# A nanobody on the charged surface of a dinitrogenase cofactor biosynthesis domain

The surface covered by this nanobody combines helix ends and loops. One edge is acidic, the opposite edge is strongly basic, and between them lies a short loop containing a glycine and an aromatic residue. The target is the dinitrogenase iron-molybdenum cofactor biosynthesis domain-containing protein from a Chloroflexota bacterium. The structures and outcomes below are all computed: a structure prediction model's interface score, not a laboratory assay, decided how each candidate fared.

Target sequence: MNSRLRKMRIVFGSNDGENIVPDHMGTAEHFYIFDLFEDGSSLLVEKRGNTSPEEEEGVHGDVKKLAVAINIFEDCDVVLGRRGSPNFVRMRDNTGFQPVVTRVASFDGAMSGLARSFDEIFALVERRKRGERPSDIPIVGRGG

Starting nanobody sequence: EVQLVESGGGLVQAGGSLRLSCVASGIIFSLNHMAWYRQPPGNERDWVATIWGKRTYYADSVKGRFTVSRDNAKNTLYLQMNSLEPEDTATYYCWDVFRKIWGQGTLVTVSS

The predicted pose of the binder on its target:
Amino acid sequence: MNSRLRKMRIVFGSNDGENIVPDHMGTAEHFYIFDLFEDGSSLLVEKRGNTSPEEEEGVHGDVKKLAVAINIFEDCDVVLGRRGSPNFVRMRDNTGFQPVVTRVASFDGAMSGLARSFDEIFALVERRKRGERPSDIPIVGRGG
Amino acid sequence: EVQLVESGGGLVQAGGSLRLSCVASGIIFSLNHMAWYRQPPGNERDWVATIWGKRTYYADSVKGRFTVSRDNAKNTLYLQMNSLEPEDTATYYCWDVFRKIWGQGTLVTVSS
């Protein structure tokens, strides 16, 4: 029964449906949403189009970008990307999402890495839900 | 400088209700990711509720009785507390998660 297992909802961006975009997710054509369960199983929840508006400059634009991110994948816990970038740090500091970096590009490899680190990442997600702001950005996946 | 000021605390009998407010003052302020904590007399500060985006989370001890909300136009965070119990007696603090700013607190005393 999946309803009794702890789970995390994961979002990542992709142009080809198999690999995570190499830069920040704002460049992706689609966002892929998965539920990852503590037993290592996963389910695709949804493929969402990237409908983000053009960026506005300044402080006002930063608030609008946060609001758009909240709406597009508001139900997600973890944002998975390929590189720790300044934008990924801004997401850590200015949203409730837990960023995680993967060393591997494929959905399957990245999800396997997340599964191996489930307890650590789940604990970070729970801390964010309690109003904490952990600075950790876990790295998962093995390069080869 | 940004400051958070709580209000609405007071003495109430068990079973009663209170609404706490946390008003942000200073330069332009967004209440995007906020939380309520409470510190019972002689105890450590405990998490009560969190709001960020459209999502809300509650400690098990307050689920169904407390509701967190916000009004960004008024720079105000609210905590509606219903069915109060003596165990809810504490100083209540609002917390801006991203800016790491605490309010000064408002005392709630629930008498049996």

Residues are numbered sequentially along each chain, not by an antibody scheme.

In the starting model, the binder's CDR2 spanned much of the site. Its Trp52 lay against target Thr95, Gly96 and Phe97, while its Arg55 reached the acidic loop, pairing with target Asp77. Binder Thr50 and Tyr57 met target Lys129. From CDR3, Trp95, Val97 and Phe98 covered the stretch around target Gly131 and Arg133. Framework residues Tyr37 and Trp47 hydrogen-bonded to the backbone of target Arg130. The starting design was the first template.

## 1. Trp52→Tyr

The first candidate carried the replacement Trp52→Tyr in CDR2, and it came out behind in the prediction. The template kept Trp52. The tryptophan had rested on target Thr95, Gly96 and Phe97; the tyrosine touched only Gly96, although its side chain gained a hydrogen bond to that residue's backbone. The likely reason is size: the smaller ring covered less of the loop, and the new hydrogen bond did not make up for it.

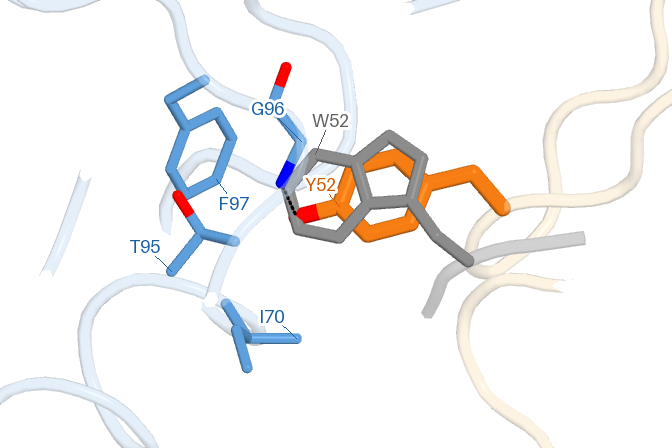
Close-up of Trp52→Tyr, with the old side chain in gray, the new one in orange and target residues Ile70, Thr95, Gly96 and Phe97 in blue. The close-ups each come from a single predicted structure, whose polar contacts are dashed; the discussion ignores those that don't recur across predictions.

## 2. Asn32→Asp

The next replacement was Asn32→Asp in CDR1. Predicted binding was unchanged, and the template stayed as it was. Neither side chain made a lasting contact with the target, so the added negative charge probably had no close partner to act on.

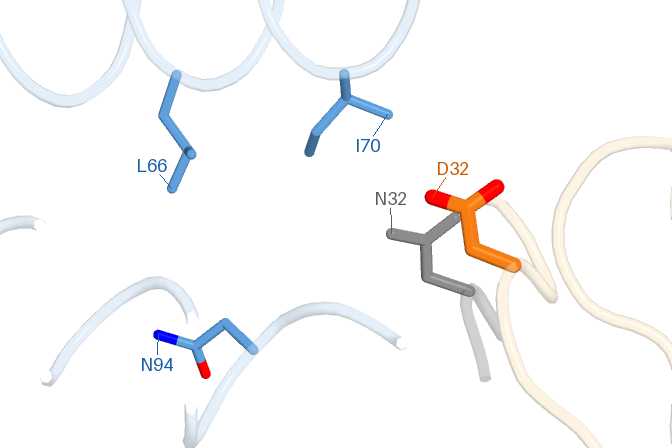
Close-up of Asn32→Asp, with target residues Leu66, Ile70 and Asn94.

## 3. Lys100→Arg

In CDR3, this candidate carried Lys100→Arg. The modelled interface improved, and Arg100 entered the template. Lys100 had sat near target Arg133, positive beside positive. Arg100 kept that unfavorable pairing but also lay against Arg133 and hydrogen-bonded to its backbone. The broader arginine head group, with more hydrogen-bonding capacity, plausibly offset the repulsion.

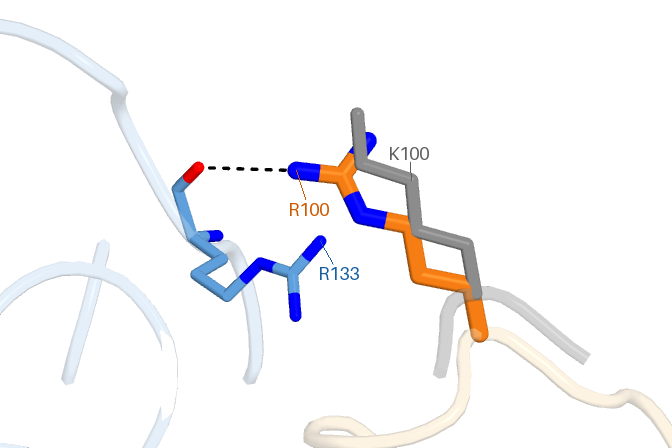
Close-up of Lys100→Arg, with target residue Arg133.

## 4. Tyr57→Arg

Here the replacement was Tyr57→Arg, at the end of CDR2. Predicted binding was far weaker, so Tyr57 remained. The tyrosine had rested against target Lys129. With arginine, the model could no longer place the interface with confidence, leaving no reliable new contacts to read. Charge offers a plausible explanation, since a neutral aromatic ring can sit beside a lysine more comfortably than another positive group can.

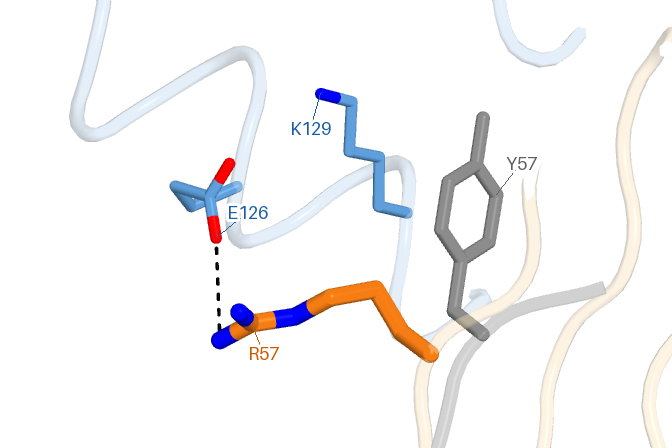
Close-up of Tyr57→Arg, with target residues Glu126 and Lys129.

## 5. Lys54→Arg

This candidate tested Lys54→Arg in CDR2. It finished level with the template in the prediction, and Lys54 was retained. Both side chains lay along target Glu74 and formed a salt bridge with it. Because the positive charge was preserved, the similar outcome is unsurprising.

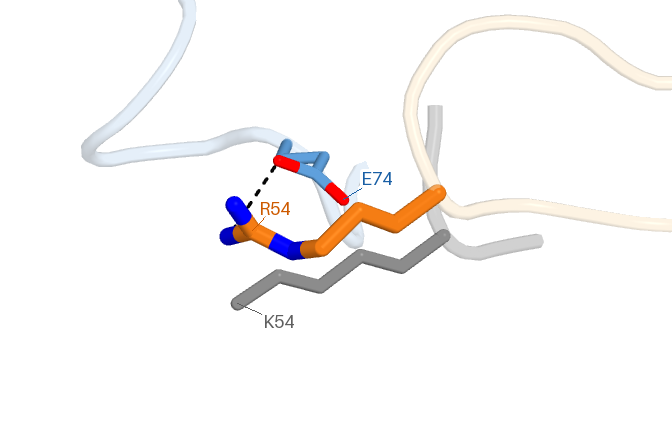
Close-up of Lys54→Arg, with target residue Glu74.

## 6. Thr50→Val

Next came Thr50→Val, also in CDR2. The modelled interface deteriorated sharply, and the template held on to Thr50. The threonine side chain had hydrogen-bonded to the backbone of target Lys129 while resting against that residue. Valine is nearly the same size but has no hydroxyl, so the lost hydrogen bond is the likeliest culprit. The model gave no dependable placement for the valine version.

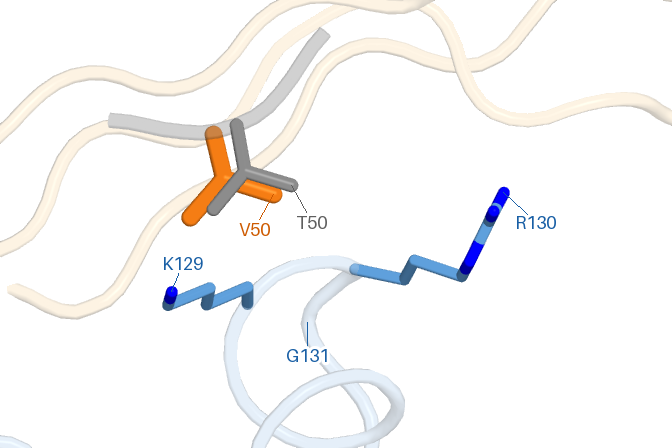
Close-up of Thr50→Val, with target residues Lys129, Arg130 and Gly131.

## 7. Thr50→Asn, Arg55→Thr and Arg100→Tyr

This candidate combined Thr50→Asn and Arg55→Thr in CDR2 with Arg100→Tyr in CDR3. It fell far behind in the prediction, and none of the replacements was kept. The template's Thr50 had bonded to the backbone of target Lys129, Arg55 had engaged the acidic loop through Glu74, Asp75, Cys76 and Asp77, and Arg100 had held Arg133. No trustworthy arrangement emerged for the new side chains. Losing the positive charge of Arg55 beside an acidic loop may have contributed, but the three effects cannot be separated.

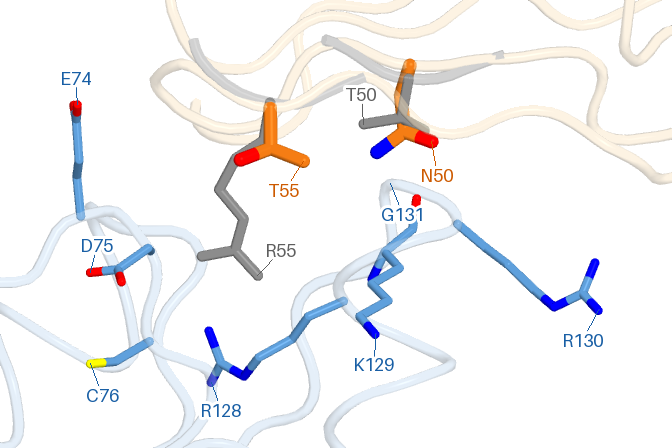
Close-up of Arg55→Thr and Thr50→Asn, with the variant laid onto the earlier design's pose and target residues Glu74, Asp75, Cys76, Arg128, Lys129, Arg130 and Gly131.

## 8. His33→Tyr

In CDR1, the replacement was His33→Tyr. This candidate came out ahead in the prediction and became the template. His33 had made only glancing contact with target Thr95, Gly96 and Arg128. Tyr33 settled against Thr95 and Gly96, and its side chain hydrogen-bonded to the backbone of Arg128. Nearby, binder Trp47 gained contact with target Lys129. A larger aromatic ring with a hydroxyl probably suited this spot because it could do both jobs.

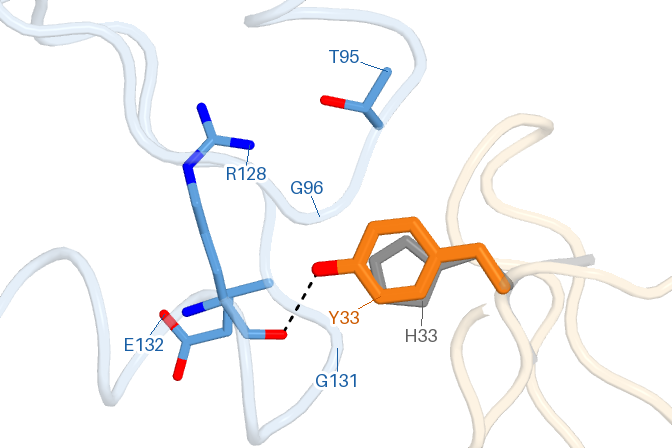
Close-up of His33→Tyr, with target residues Thr95, Gly96, Arg128, Gly131 and Glu132.

## 9. Tyr33→Glu

The same position was then changed by Tyr33→Glu. Predicted binding was severely reduced, so Tyr33 stayed. The tyrosine's contacts with target Thr95, Gly96 and Arg128 were not replaced by any the model could place reliably. Although glutamate brought a negative charge near a basic region, it lacked the aromatic surface, whose loss is the probable cause.

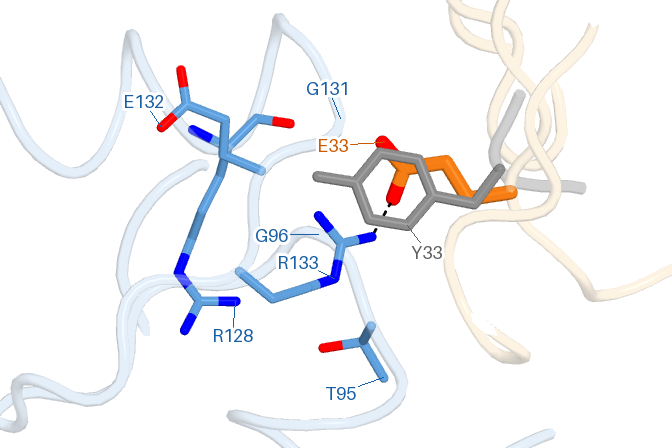
Close-up of Tyr33→Glu, with target residues Thr95, Gly96, Arg128, Gly131, Glu132 and Arg133.

## 10. Tyr33→Ala

Tyr33→Ala stripped the side chain back to a methyl group. This candidate, too, was far behind in the prediction, and the template did not change. Ala33 made no lasting contact with the target, and binder Trp47 lost its contact with Lys129. Phe98 picked up contact with target Asp93, evidently not enough to compensate. The result fits a need for the bulk of the ring.

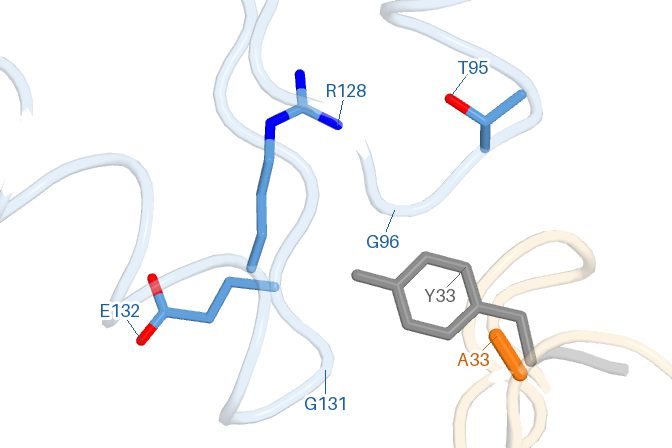
Close-up of Tyr33→Ala, with target residues Thr95, Gly96, Arg128, Gly131 and Glu132.

## 11. Gly53→Phe

This candidate placed a large ring in CDR2 through Gly53→Phe. Predicted binding was essentially unchanged, and Gly53 remained in the template. The glycine had made no steady contact, whereas Phe53 lay against target Ile70, Asn71 and Glu74. The contacts do not explain why this added surface brought no gain.

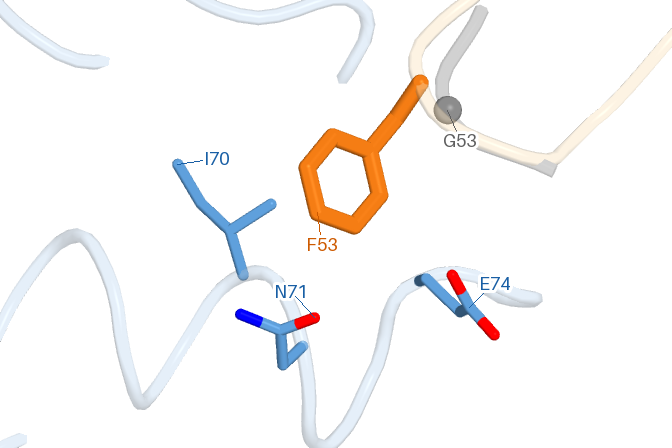
Close-up of Gly53→Phe, with target residues Ile70, Asn71 and Glu74.

## 12. Gly53→Arg, Lys54→Arg and Phe98→Leu

Here Gly53→Arg and Lys54→Arg in CDR2 were combined with Phe98→Leu in CDR3. The modelled interface improved, and all three replacements entered the template. Arg53 reached target Ile70, hydrogen-bonded to Asn71 and formed a salt bridge with Glu74; Arg54 also paired with Glu74. Leu98 kept the contact with target Asn94, while the backbone hydrogen bond to Arg133 passed from residue 98 to Val97. Extra positive charge beside Glu74 is a reasonable explanation, but the trial does not show how much each replacement contributed. Lys54→Arg alone had made no difference in an earlier template.

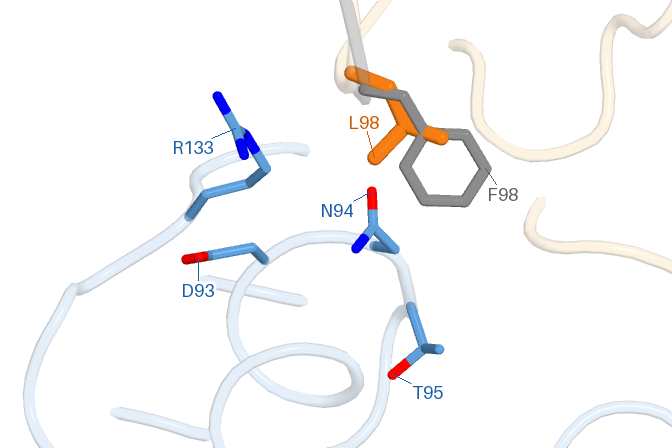
Close-up of Phe98→Leu, with target residues Asp93, Asn94, Thr95 and Arg133.

## 13. Tyr33→Trp, Arg54→Glu and Arg100→Lys

The next candidate joined Tyr33→Trp in CDR1, Arg54→Glu in CDR2 and Arg100→Lys in CDR3. It came out behind in the prediction, and the template was retained. Trp33 touched more of the target than Tyr33 had, adding Asn94 and Arg133, but lost the hydrogen bond to Arg128. Glu54 still lay beside target Glu74, now without a salt bridge. Placing two acids together may have hurt, though the joint test cannot assign the loss.

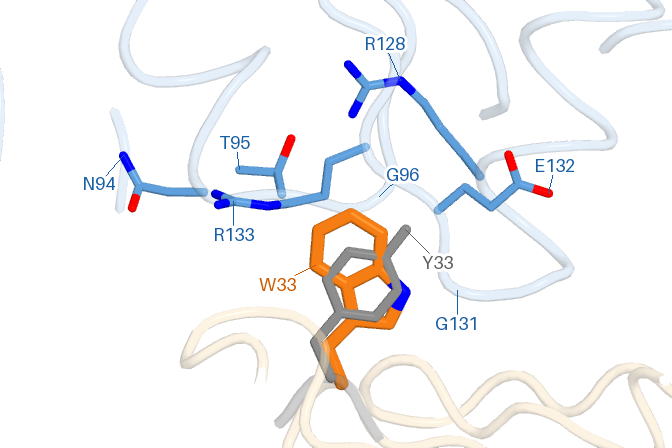
Close-up of Tyr33→Trp, with target residues Asn94, Thr95, Gly96, Arg128, Gly131, Glu132 and Arg133.

## 14. Val97→Arg

In CDR3, Val97→Arg was tested alone. The prediction put it level with the template, which kept Val97. Arg97 preserved the contacts with target Gly131 and Arg133 and added side-chain hydrogen bonds to the backbone of Asp93 and Glu132. It also brought a positive charge close to Arg128 and Arg133, which may have cancelled the benefit.

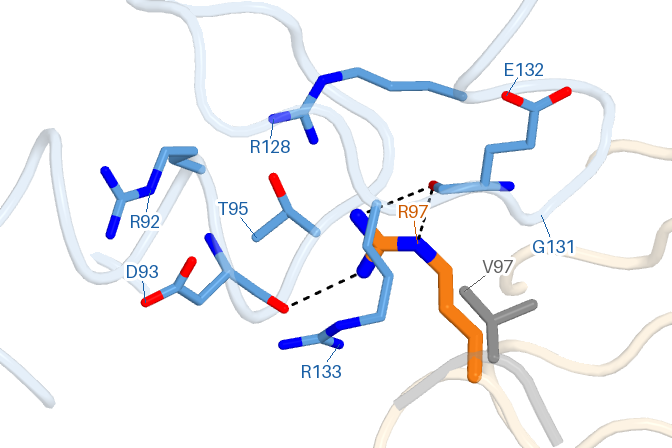
Close-up of Val97→Arg, with target residues Arg92, Asp93, Thr95, Arg128, Gly131, Glu132 and Arg133.

## 15. Trp52→His, Arg55→Asn and Trp95→Val

This candidate combined Trp52→His and Arg55→Asn in CDR2 with Trp95→Val in CDR3. Its predicted binding was much weaker, and the template was left intact. His52 still met target Gly96, but Asn55 had only faint contact with Glu74 and Asp75, and Val95 lost the side-chain hydrogen bond to the backbone of Gly131. Smaller side chains and a lost positive charge probably weakened the fit together; no single replacement can be blamed.

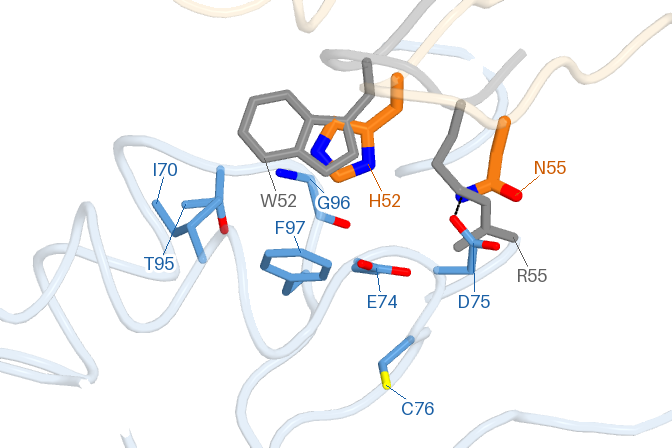
Close-up of Trp52→His and Arg55→Asn, with target residues Ile70, Glu74, Asp75, Cys76, Thr95, Gly96 and Phe97.

## 16. Tyr33→Lys

Finally, Tyr33→Lys returned to CDR1. The modelled interface deteriorated badly, and Tyr33 was kept. Lys33 retained a side-chain hydrogen bond to the backbone of target Arg128 but lost the contact with Thr95 and Gly96. That hydrogen bond alone apparently could not replace the aromatic surface.

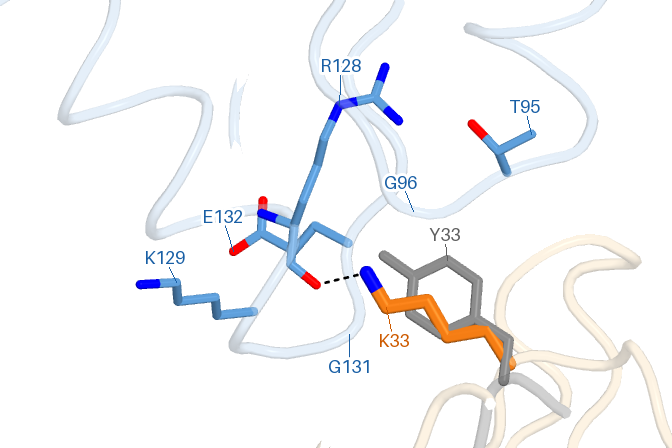
Close-up of Tyr33→Lys, with target residues Thr95, Gly96, Arg128, Lys129, Gly131 and Glu132.

## The overall best design

The best design was the template formed at the twelfth trial. It carried His33→Tyr, Gly53→Arg, Lys54→Arg, Phe98→Leu and Lys100→Arg, and its predicted binding was far stronger than that of the starting nanobody.

Final nanobody sequence: EVQLVESGGGLVQAGGSLRLSCVASGIIFSLNYMAWYRQPPGNERDWVATIWRRRTYYADSVKGRFTVSRDNAKNTLYLQMNSLEPEDTATYYCWDVLRRIWGQGTLVTVSS

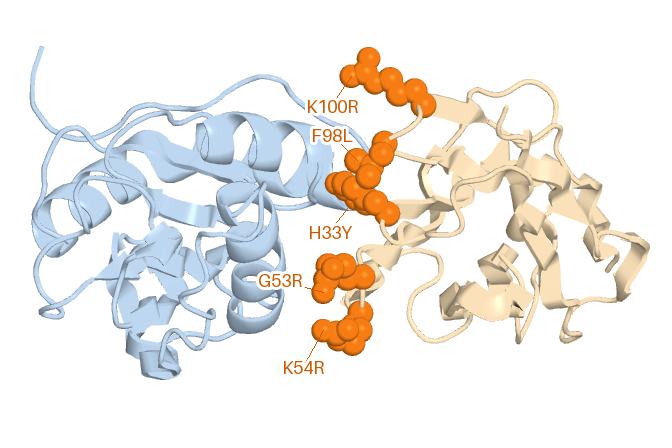
The whole final complex, with the target in pale blue, the binder in pale orange and the side chains that differ from the start as orange spheres.

## What this target wants from a binder

The predictions favor an aromatic residue at binder position 33, with tyrosine the best supported: it rests on target Thr95 and Gly96 and bonds to the backbone of Arg128. Glutamate, alanine and lysine were all expected to hurt badly there. Tryptophan was tested only in company, so its own effect is open. At position 52, tryptophan's broad surface was favored over tyrosine.

Facing target Lys129, the predictions favor threonine at 50, where a small side chain can hydrogen-bond, and tyrosine at 57. Valine at 50 and arginine at 57 are best avoided.

Toward the acidic loop, positive side chains at 53 and 54 suit Glu74, although the benefit of Arg53 was seen only in combination, and lysine and arginine were equivalent at 54 when compared directly. Keeping Arg55 and Trp95 is sensible but less certain, because their replacements were never tested alone.

Near target Arg133, arginine was favored over lysine at 100, despite the matching charges. Position 97 tolerated either valine or arginine, and Leu98 was supported only as part of a group. The general caution is to avoid adding positive charge beside the basic stretch unless it brings compensating contacts, and to avoid giving up aromatic surface over Thr95 and Gly96.